Reshaping a nanobody against a bacterial acetyltransferase

The nanobody covers a patch of a bacterial acetyltransferase where strands carrying aromatic and acidic side chains meet helical segments and loops. Every structure and binding effect described here, however plausible, is computed rather than measured.

Target sequence: MLVADRDGAIVGYVCYGPTPMTEGTYDLYWIASDPQVRGQGVGASLVSGMEGDLRRQKARIIRVETSATEAYGPTRGFYASMKYNEEARIRDFYKVGDDLIILTKRV

Starting binder: QVQLQESGGGLVQPGGSLRLSCIASGRTDSISAMGWFRQVPGKERTFVSGIRILTGRTYYVNSVKGRFTISRDRAKNTVYLQMNSLKPEDTAVYYCAAYIARDLALYWGQGTQVTVSS

The two are predicted to dock like this:
């Protein structure tokens, strides 16, 4: 886990870890920031820090598991801006209109 | 407007067990995942375990794998952390967290103290 700190206060988190039963694959569990610092690049800094750590650990693939409902709006643009790409999709997996989406970045 | 209420903390001897509960209210249909963080005084809050609400996929830090089990009851908007084989280094305030992926935000409970000592 990494944190973003501004003047002694934690303003964001990224939680990640190895994907079980794999060699070199890691999950981004979630990423969150304080709404008051939204738009100041905190999310991007956290993702970049995580990616640097994982490259030192010889990671090959970073994956994000999400749904069509969770990806709605600004969250879709965030991962795309960080160069994460849709690797797989199962339509209606959770219910009609809500797909399982796997995003990945090769490192 | 997500409200989280933890319970189940307490004092236990090394090797003992505790079960933490966290009930969510408000905006519960928007919660993507719930989980637990812990904090020792003077140190930053650290991730312990999480569960994605729709799929039941679980995540653990290495130090708790095999000892802690996270689970959910979707009907009650509740997650549980079963903590077995407790060690003195597990002593902390445990915070429930709710993750709303659409917001890229975590929401926190008030915390429950877990103390593992002889």
């Amino acid at each position: 886990m990494l944190v973003a700190d501004r003047d002694g206060a934690i303003v964001g988190y990224v939680c990640y870890g190895p994907t079980p039963m794999t060699e070199g694959t890691y999950d981004l569990y979630w990423i969150a920031s304080d709404p008051q610092v939204r738009g100041q690049g905190v999310g991007a800094s956290l993702v970049s820090g995580m990616e640097g750590d994982l490259r030192r650990q010889k990671a090959r693939i970073i994956r994000v598991e999400t749904s069509a409902t969770e990806a709605y709006g600004p969250t879709r643009g965030f991962y795309a801006s960080m160069k994460y790409n849709e690797e797989a999709r199962i339509r209606d997996f959770y219910k009609v209109g809500d797909d399982l989406i796997i995003l990945t970045k090769r490192v | 407007q997500v409200q989280l209420q933890e319970s189940g903390g307490g004092l236990v001897q090394p090797g003992g067990s505790l079960r933490l509960s966290c009930i969510a209210s408000g905006r519960t249909d928007s919660i993507s995942a719930m989980g637990w963080f812990r904090q020792v005084p003077g140190k930053e809050r650290t991730f312990v375990s999480g569960i994605r609400i729709l799929t039941g996929r679980t995540y653990y830090v290495n130090s708790v794998k095999g000892r802690f089990t996270i689970s959910r009851d979707r009907a009650k908007n509740t997650v549980y952390l079963q903590m077995n084989s407790l060690k003195p280094e597990d002593t902390a305030v445990y915070y429930c967290a709710a993750y709303i992926a659409r917001d890229l935000a975590l929401y926190w409970g008030q915390g429950t103290q877990v103390t593992v000592s002889s």

Numbering runs sequentially along each chain, without an antibody scheme. Target residues are always marked as such, and all others are the binder's. Each step alters the working design, meaning the best one so far.

Making p.Leu54Gln, p.Tyr59Phe and p.Asp103Gly likely disfavors complex formation. Positions 54 and 59 still rest against target Tyr94 and Tyr29, respectively, and the backbone at 103 still hydrogen-bonds to target Arg38. The contacts do not explain the decline, and the starting binder is kept.

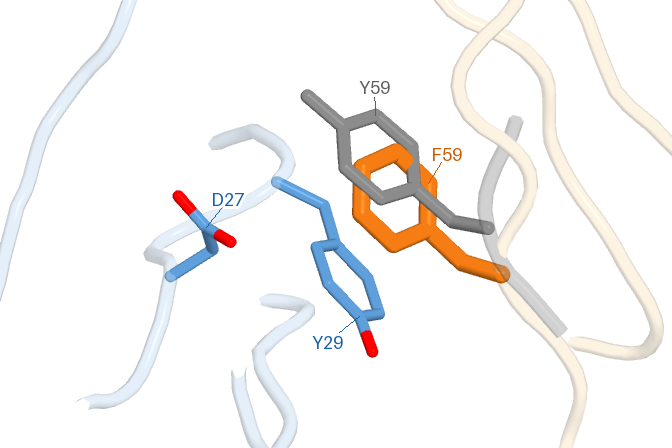
Replacement p.Tyr59Phe near target Asp27 and Tyr29, with the old side chain gray, the new one orange and target residues blue. These views use one predicted model apiece and draw its polar contacts as dashes; the discussion ignores those that don't recur across predictions.

Carrying p.Arg52Tyr, p.Tyr99Gln and p.Ala105Thr, the binder is predicted to bind worse than the working design. No reliable complex emerges. Possible costs are Arg52's salt bridge to target Glu70 and the packing of Tyr99's ring against target Trp30, Ile31 and Ala32.

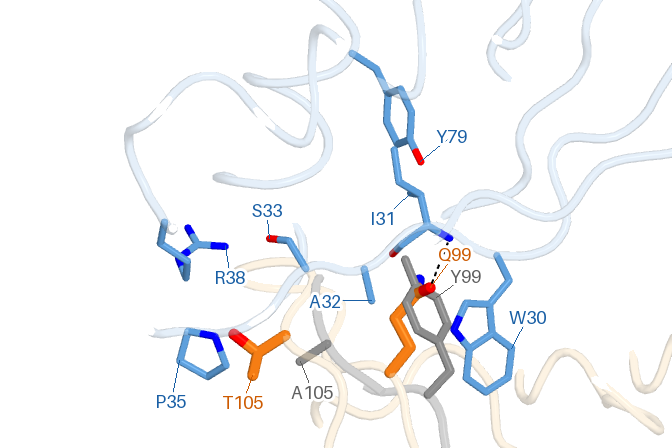
Replacements p.Tyr99Gln and p.Ala105Thr near target Trp30, Ile31 and Arg38.

With p.Gly50Phe, p.Tyr59Arg and p.Leu104Tyr, modelled binding suffers, and the binder's placement is uncertain. Gly50 grazes target Trp30, so a ring may not fit there, while Tyr59's aromatic contact with target Tyr29 is given up.

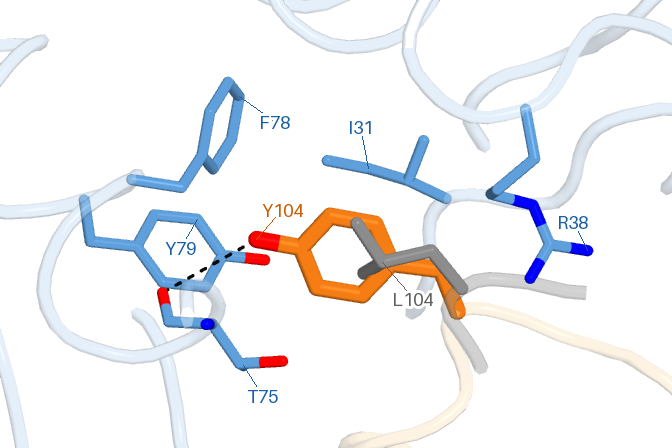
Replacement p.Leu104Tyr near target Ile31, Thr75 and Phe78.

As a result of p.Leu54Arg, p.Thr55Ser and p.Ala101Gln, a large amount of predicted affinity is gained. Arg54 keeps leucine's contact with target Tyr94 and adds a salt bridge to target Asp98. Position 55 leaves that tyrosine to hydrogen-bond with target Glu65. Where Ala101 touched target Glu70, the longer Gln101 bonds to target Thr66 and the target Glu65 backbone. Together these polar contacts seem to outweigh Arg52's lost salt bridge to target Glu70. This becomes the working design.

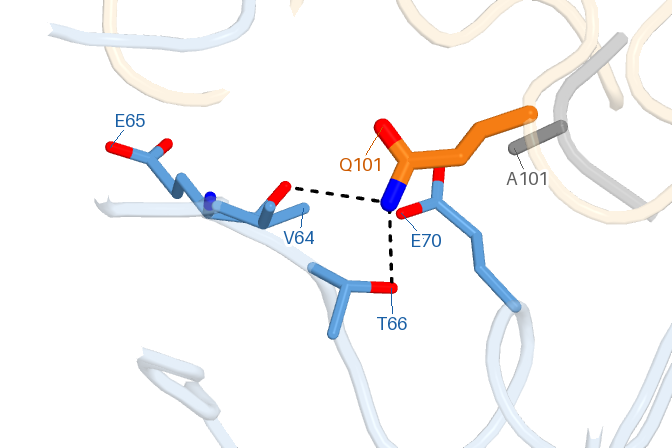
Replacement p.Ala101Gln near target Glu65, Thr66 and Glu70.

Here p.Arg54His, p.Tyr59Arg and p.Leu104Lys sharply lower computed binding. His54 lacks the salt bridge to target Asp98. Lys104 retains backbone pairing with target Ser33 but loses leucine's packing against target Ile31, Thr75 and Phe78, a largely nonpolar site probably ill suited to charge. Arg59's new bonds to the target backbone apparently cannot compensate.

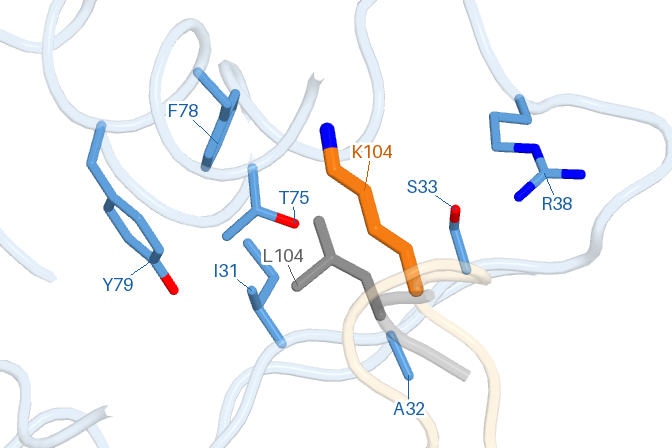
Replacement p.Leu104Lys near target Ile31, Ser33, Thr75 and Phe78.

Introducing p.Arg57Tyr, p.Tyr99His and p.Asp103Gln likely disfavors complex formation strongly. Without a dependable structure, the cause is open. One candidate is that the shorter histidine cannot reproduce Tyr99's packing and its hydrogen bond to the target Ile31 backbone.

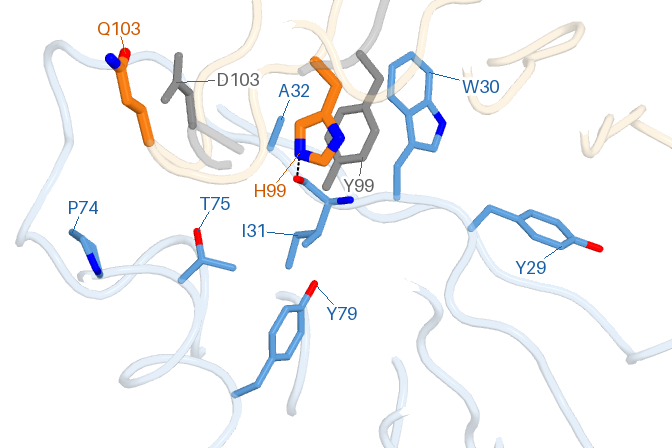
Replacements p.Tyr99His and p.Asp103Gln near target Trp30, Ile31 and Pro74.

Carrying p.Ser32Met, p.Gly35Thr and p.Arg52Ser, the binder is expected to bind far worse than the working design. Met32 trades a hydrogen bond to target Glu70 for contact with target Tyr72, and Thr35 meets target Trp30. Ser52 loses arginine's hold on target Tyr29 and Glu65, and Ser55 also releases that glutamate, suggesting a loosened CDR2 loop.

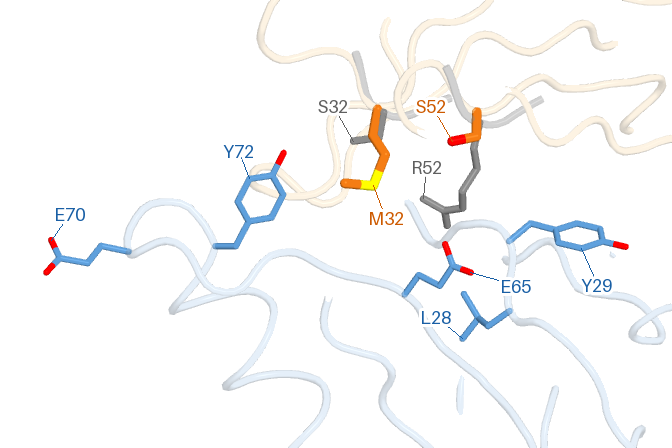
Replacements p.Arg52Ser and p.Ser32Met near target Tyr29, Glu65, Glu70 and Tyr72.

With p.Tyr59Ile, p.Tyr99Leu and p.Leu104Tyr, predicted binding suffers greatly. Ile59 no longer reaches target Asp27, and Leu99 keeps target Trp30 but loses target Ile31. Tyr104 gains a bond to the target Pro74 backbone, yet Gln101 loses its bonds to target Glu65 and Thr66, perhaps because CDR3 shifts.

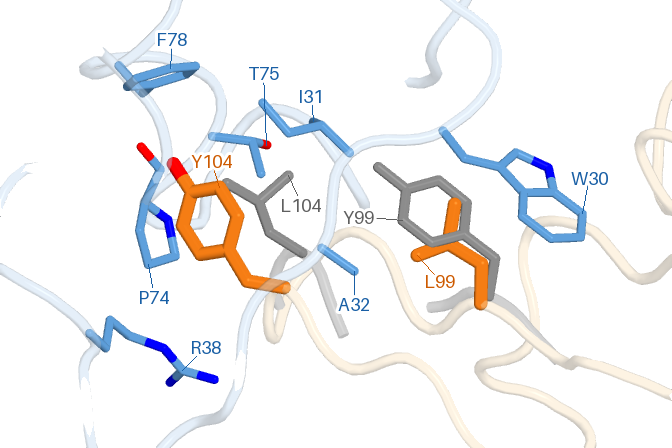
Replacements p.Leu104Tyr and p.Tyr99Leu near target Trp30, Ile31, Pro74 and Phe78.

As a result of p.Ala33Gln, p.Arg57Tyr and p.Leu106Asp, modelled affinity is gained. Gln33 stays against target Trp30 and adds a hydrogen bond to the target Tyr29 backbone. Tyr57 turns a salt bridge with target Asp27 into a hydrogen bond, plausibly relieving repulsion from target Arg63. Asp106 gives up target Trp30 but bonds to target Tyr13. All three carry forward, their separate contributions unknown.

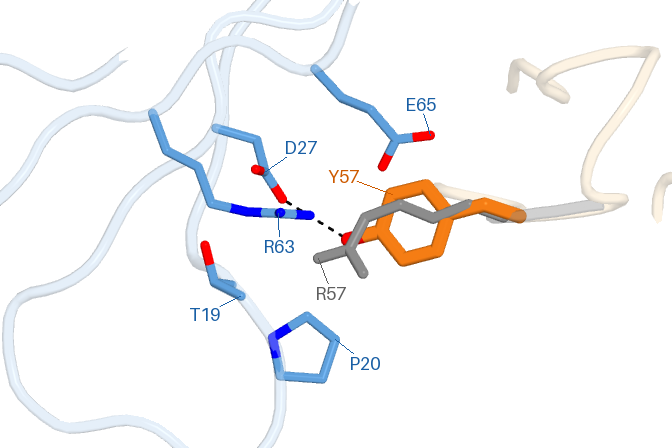
Replacement p.Arg57Tyr near target Asp27, Arg63 and Glu65.

Here p.Arg52Gln, p.Ser55Phe and p.Arg102Lys lower predicted binding. Arg52's salt bridges to target Glu65 and Glu70 in the working design give way to a hydrogen bond with the former. Lys102 loses backbone pairing with target Thr75. Phe55 reaches target Phe93, but its bulk may disturb Arg54, which lets go of target Ser67.

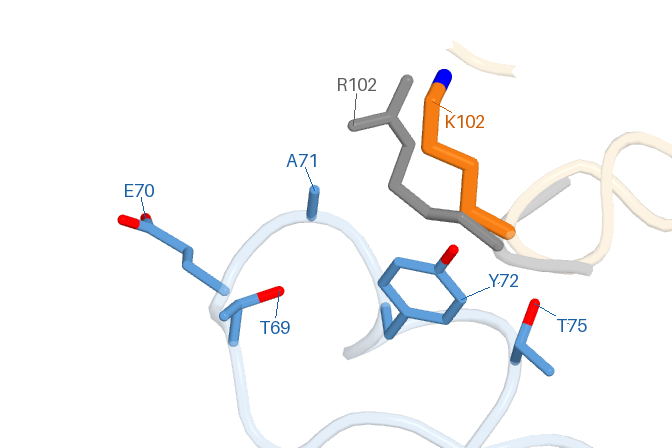
Replacement p.Arg102Lys near target Glu70, Ala71, Tyr72 and Thr75.

Making p.Arg52Phe, p.Tyr57Ser and p.Ala105Thr likely favors complex formation. Phe52 lies against target Glu65 without arginine's salt bridges, Ser57 switches its hydrogen bond from target Asp27 to that glutamate, and position 105 still only brushes target Arg38. A ring and a small hydroxyl group may fit better around the glutamate, though the contacts do not clearly explain the gain. This becomes the working design.

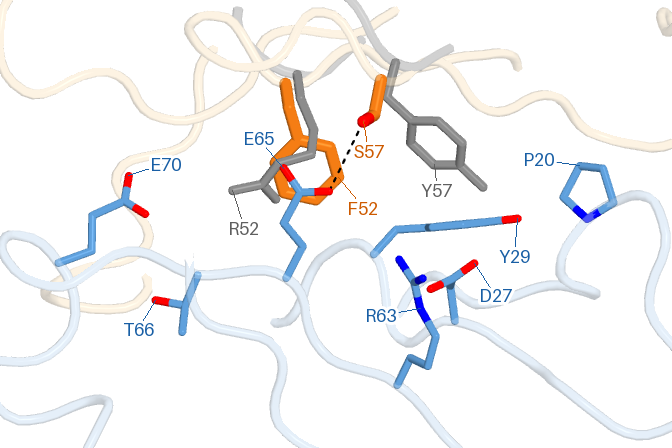
Replacements p.Arg52Phe and p.Tyr57Ser near target Asp27, Glu65 and Glu70.

Carrying p.Tyr99Pro, p.Asp103Tyr and p.Thr105Trp, the binder is predicted to bind far worse than the working design, and it cannot be placed with confidence. Proline removes the aromatic ring that met target Trp30 and Ile31 and may distort CDR3, while the other replacements add bulk near target Arg38.

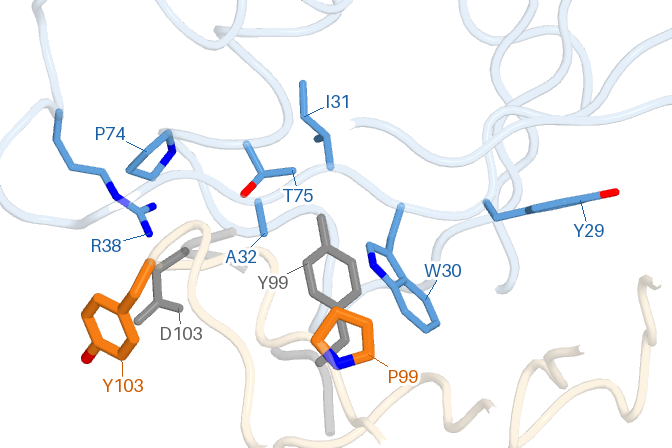
Replacements p.Tyr99Pro and p.Asp103Tyr near target Trp30, Ile31 and Arg38.

With p.Phe52Trp, p.Ala98Asp and p.Thr105Ile, computed binding suffers severely. The new contacts cannot be assigned reliably. Tryptophan may be too large where Phe52 meets target Glu65, or Asp98 may bury a charge near target Trp30.

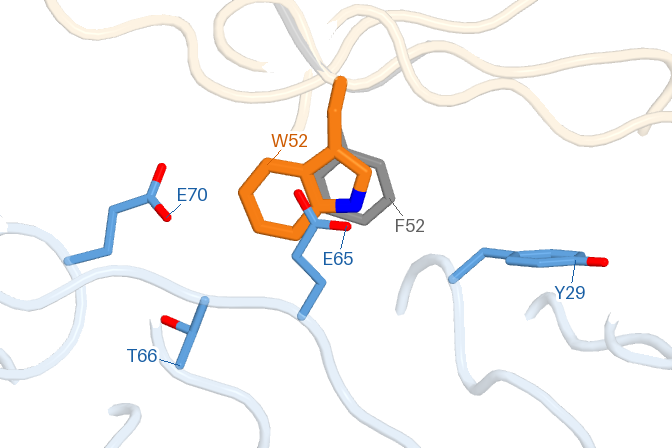
Replacement p.Phe52Trp, laid onto the earlier design's pose, near target Tyr29, Glu65 and Glu70.

As a result of p.Phe52Arg, p.Ser55Ala and p.Arg102Val, much predicted affinity is lost. Arg52 regains a salt bridge to target Glu65, but Ala55 has no hydroxyl to bond that residue, and Ser57's bond disappears too. Val102 loses the backbone bonds to target Thr75, possibly because its branched side chain reshapes the loop.

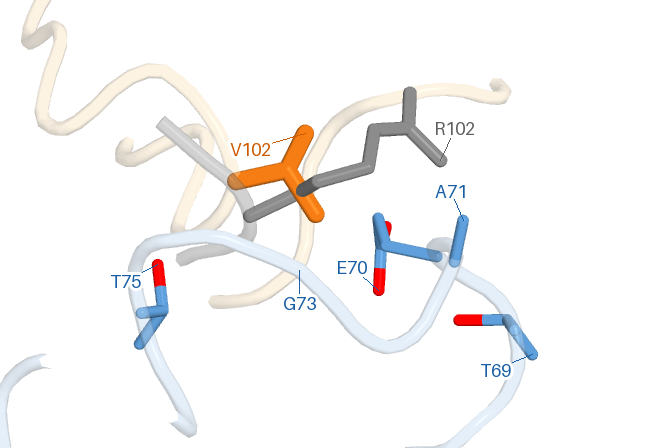
Replacement p.Arg102Val near target Ala71, Gly73 and Thr75.

Here p.Phe52Arg, p.Ser55Thr and p.Gln101Pro greatly lower modelled binding. Arg52 still touches target Glu65, and Thr55 preserves the hydrogen bond to it. Pro101 meets target Tyr72 and Thr75 but lacks glutamine's bonds to target Glu65 and Thr66. Its rigidity may also explain why Arg102 loses backbone pairing with target Thr75.

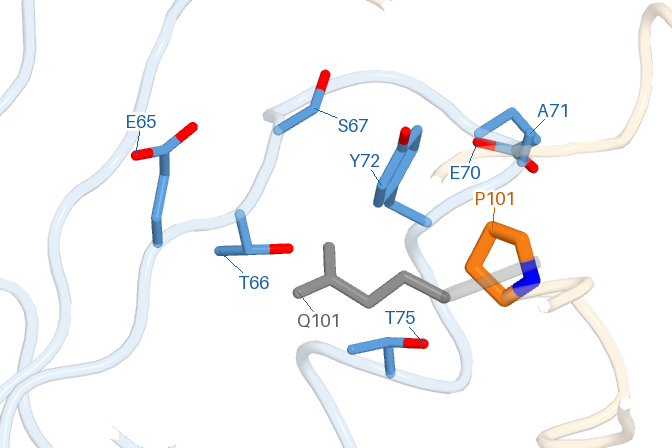
Replacement p.Gln101Pro near target Glu65, Thr66, Tyr72 and Thr75.

Introducing p.Gly35Arg, p.Ser55Asn and p.Ser57Pro likely disfavors complex formation by a wide margin. No trustworthy arrangement results. Both serines that bonded to target Glu65 are gone, and arginine may crowd the space between Gly35 and target Trp30.

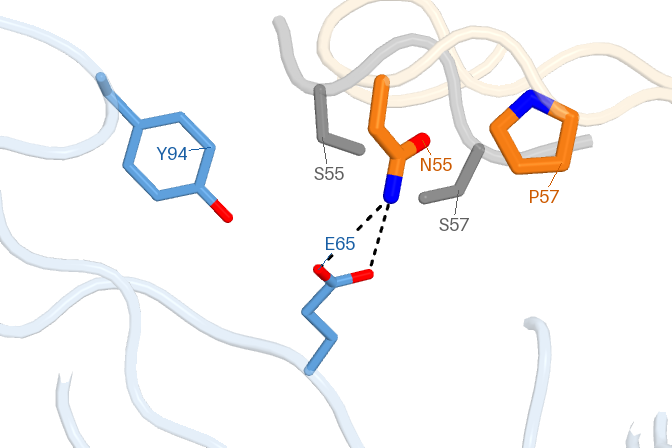
Replacements p.Ser55Asn and p.Ser57Pro near target Glu65 and Tyr94.

Carrying p.Phe52Pro, p.Ser55Ile and p.Tyr99Phe, the binder is expected to bind far worse than the working design. Positions 52 and 55 both leave target Glu65, although Ile55 finds target Phe93 and Tyr94. Phe99 packs as tyrosine did but, lacking the hydroxyl, loses the bond to the target Ile31 backbone. New polar contacts elsewhere seem insufficient to offset these losses.

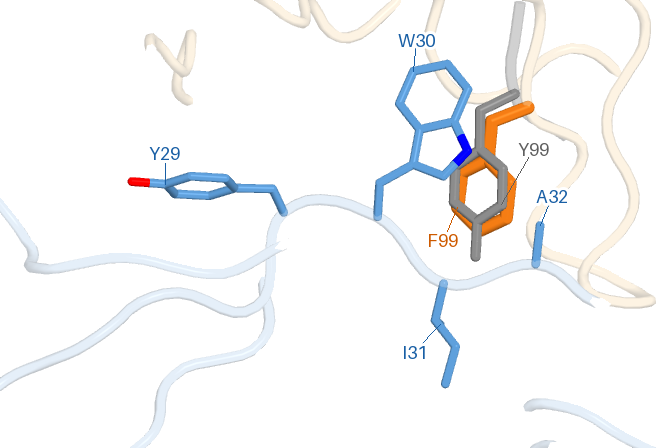
Replacement p.Tyr99Phe near target Trp30, Ile31 and Ala32.

With p.Ser32Glu, p.Tyr59Pro and p.Asp103Gly, predicted binding suffers heavily, and the binding geometry is unresolved. Glu32 could repel target Glu70, proline removes the aromatic partner of target Tyr29, and glycine may loosen the backbone that bonded to target Arg38.

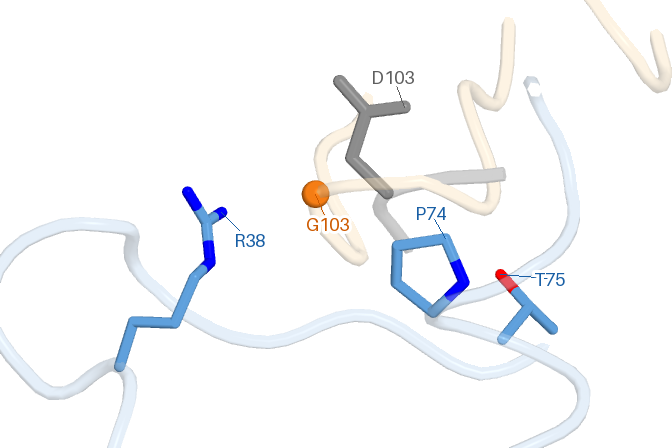
Replacement p.Asp103Gly near target Arg38, Pro74 and Thr75.

The best design overall combines p.Ala33Gln, p.Arg52Phe, p.Leu54Arg, p.Thr55Ser, p.Arg57Ser, p.Ala101Gln, p.Ala105Thr and p.Leu106Asp. It is predicted to bind far better than the starting binder, with a confidently modelled interface.

Final binder: QVQLQESGGGLVQPGGSLRLSCIASGRTDSISQMGWFRQVPGKERTFVSGIFIRSGSTYYVNSVKGRFTISRDRAKNTVYLQMNSLKPEDTAVYYCAAYIQRDLTDYWGQGTQVTVSS

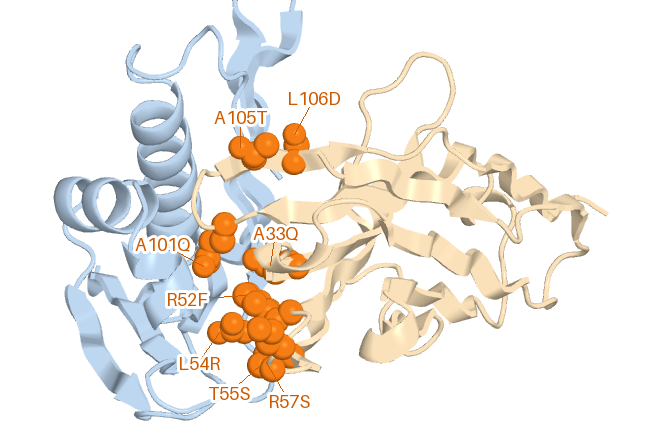
The whole final complex, with the target pale blue, the binder pale orange and side chains that differ from the start as orange spheres.

The predictions favor aromatic packing bordered by well-placed hydrogen bonds, though each preference is inferred from replacements made in groups. Phe37, Phe47, Tyr59, Tyr99 and Trp108 cover the patch formed by target Tyr13, Cys15, Tyr29 and Trp30, with Tyr99 supplying both a ring and a hydroxyl. Gln33 and Asp106 add hydrogen bonds there. In CDR2, the favored arrangement puts phenylalanine at 52 and serines at 55 and 57 around target Glu65, with arginine at 54 reaching target Asp98. In CDR3, it has glutamine at 101 for target Glu65 and Thr66, arginine at 102 with its backbone paired to target Thr75, and nonpolar leucine at 104 against target Phe78.

The predictions argue against proline in these contact loops, bulky residues in place of Gly35 or Gly50, and lysine or tyrosine at 104. They also caution against losing hydrogen bonds to gain a salt bridge, since charge pairing alone does not reliably improve modelled binding to this surface.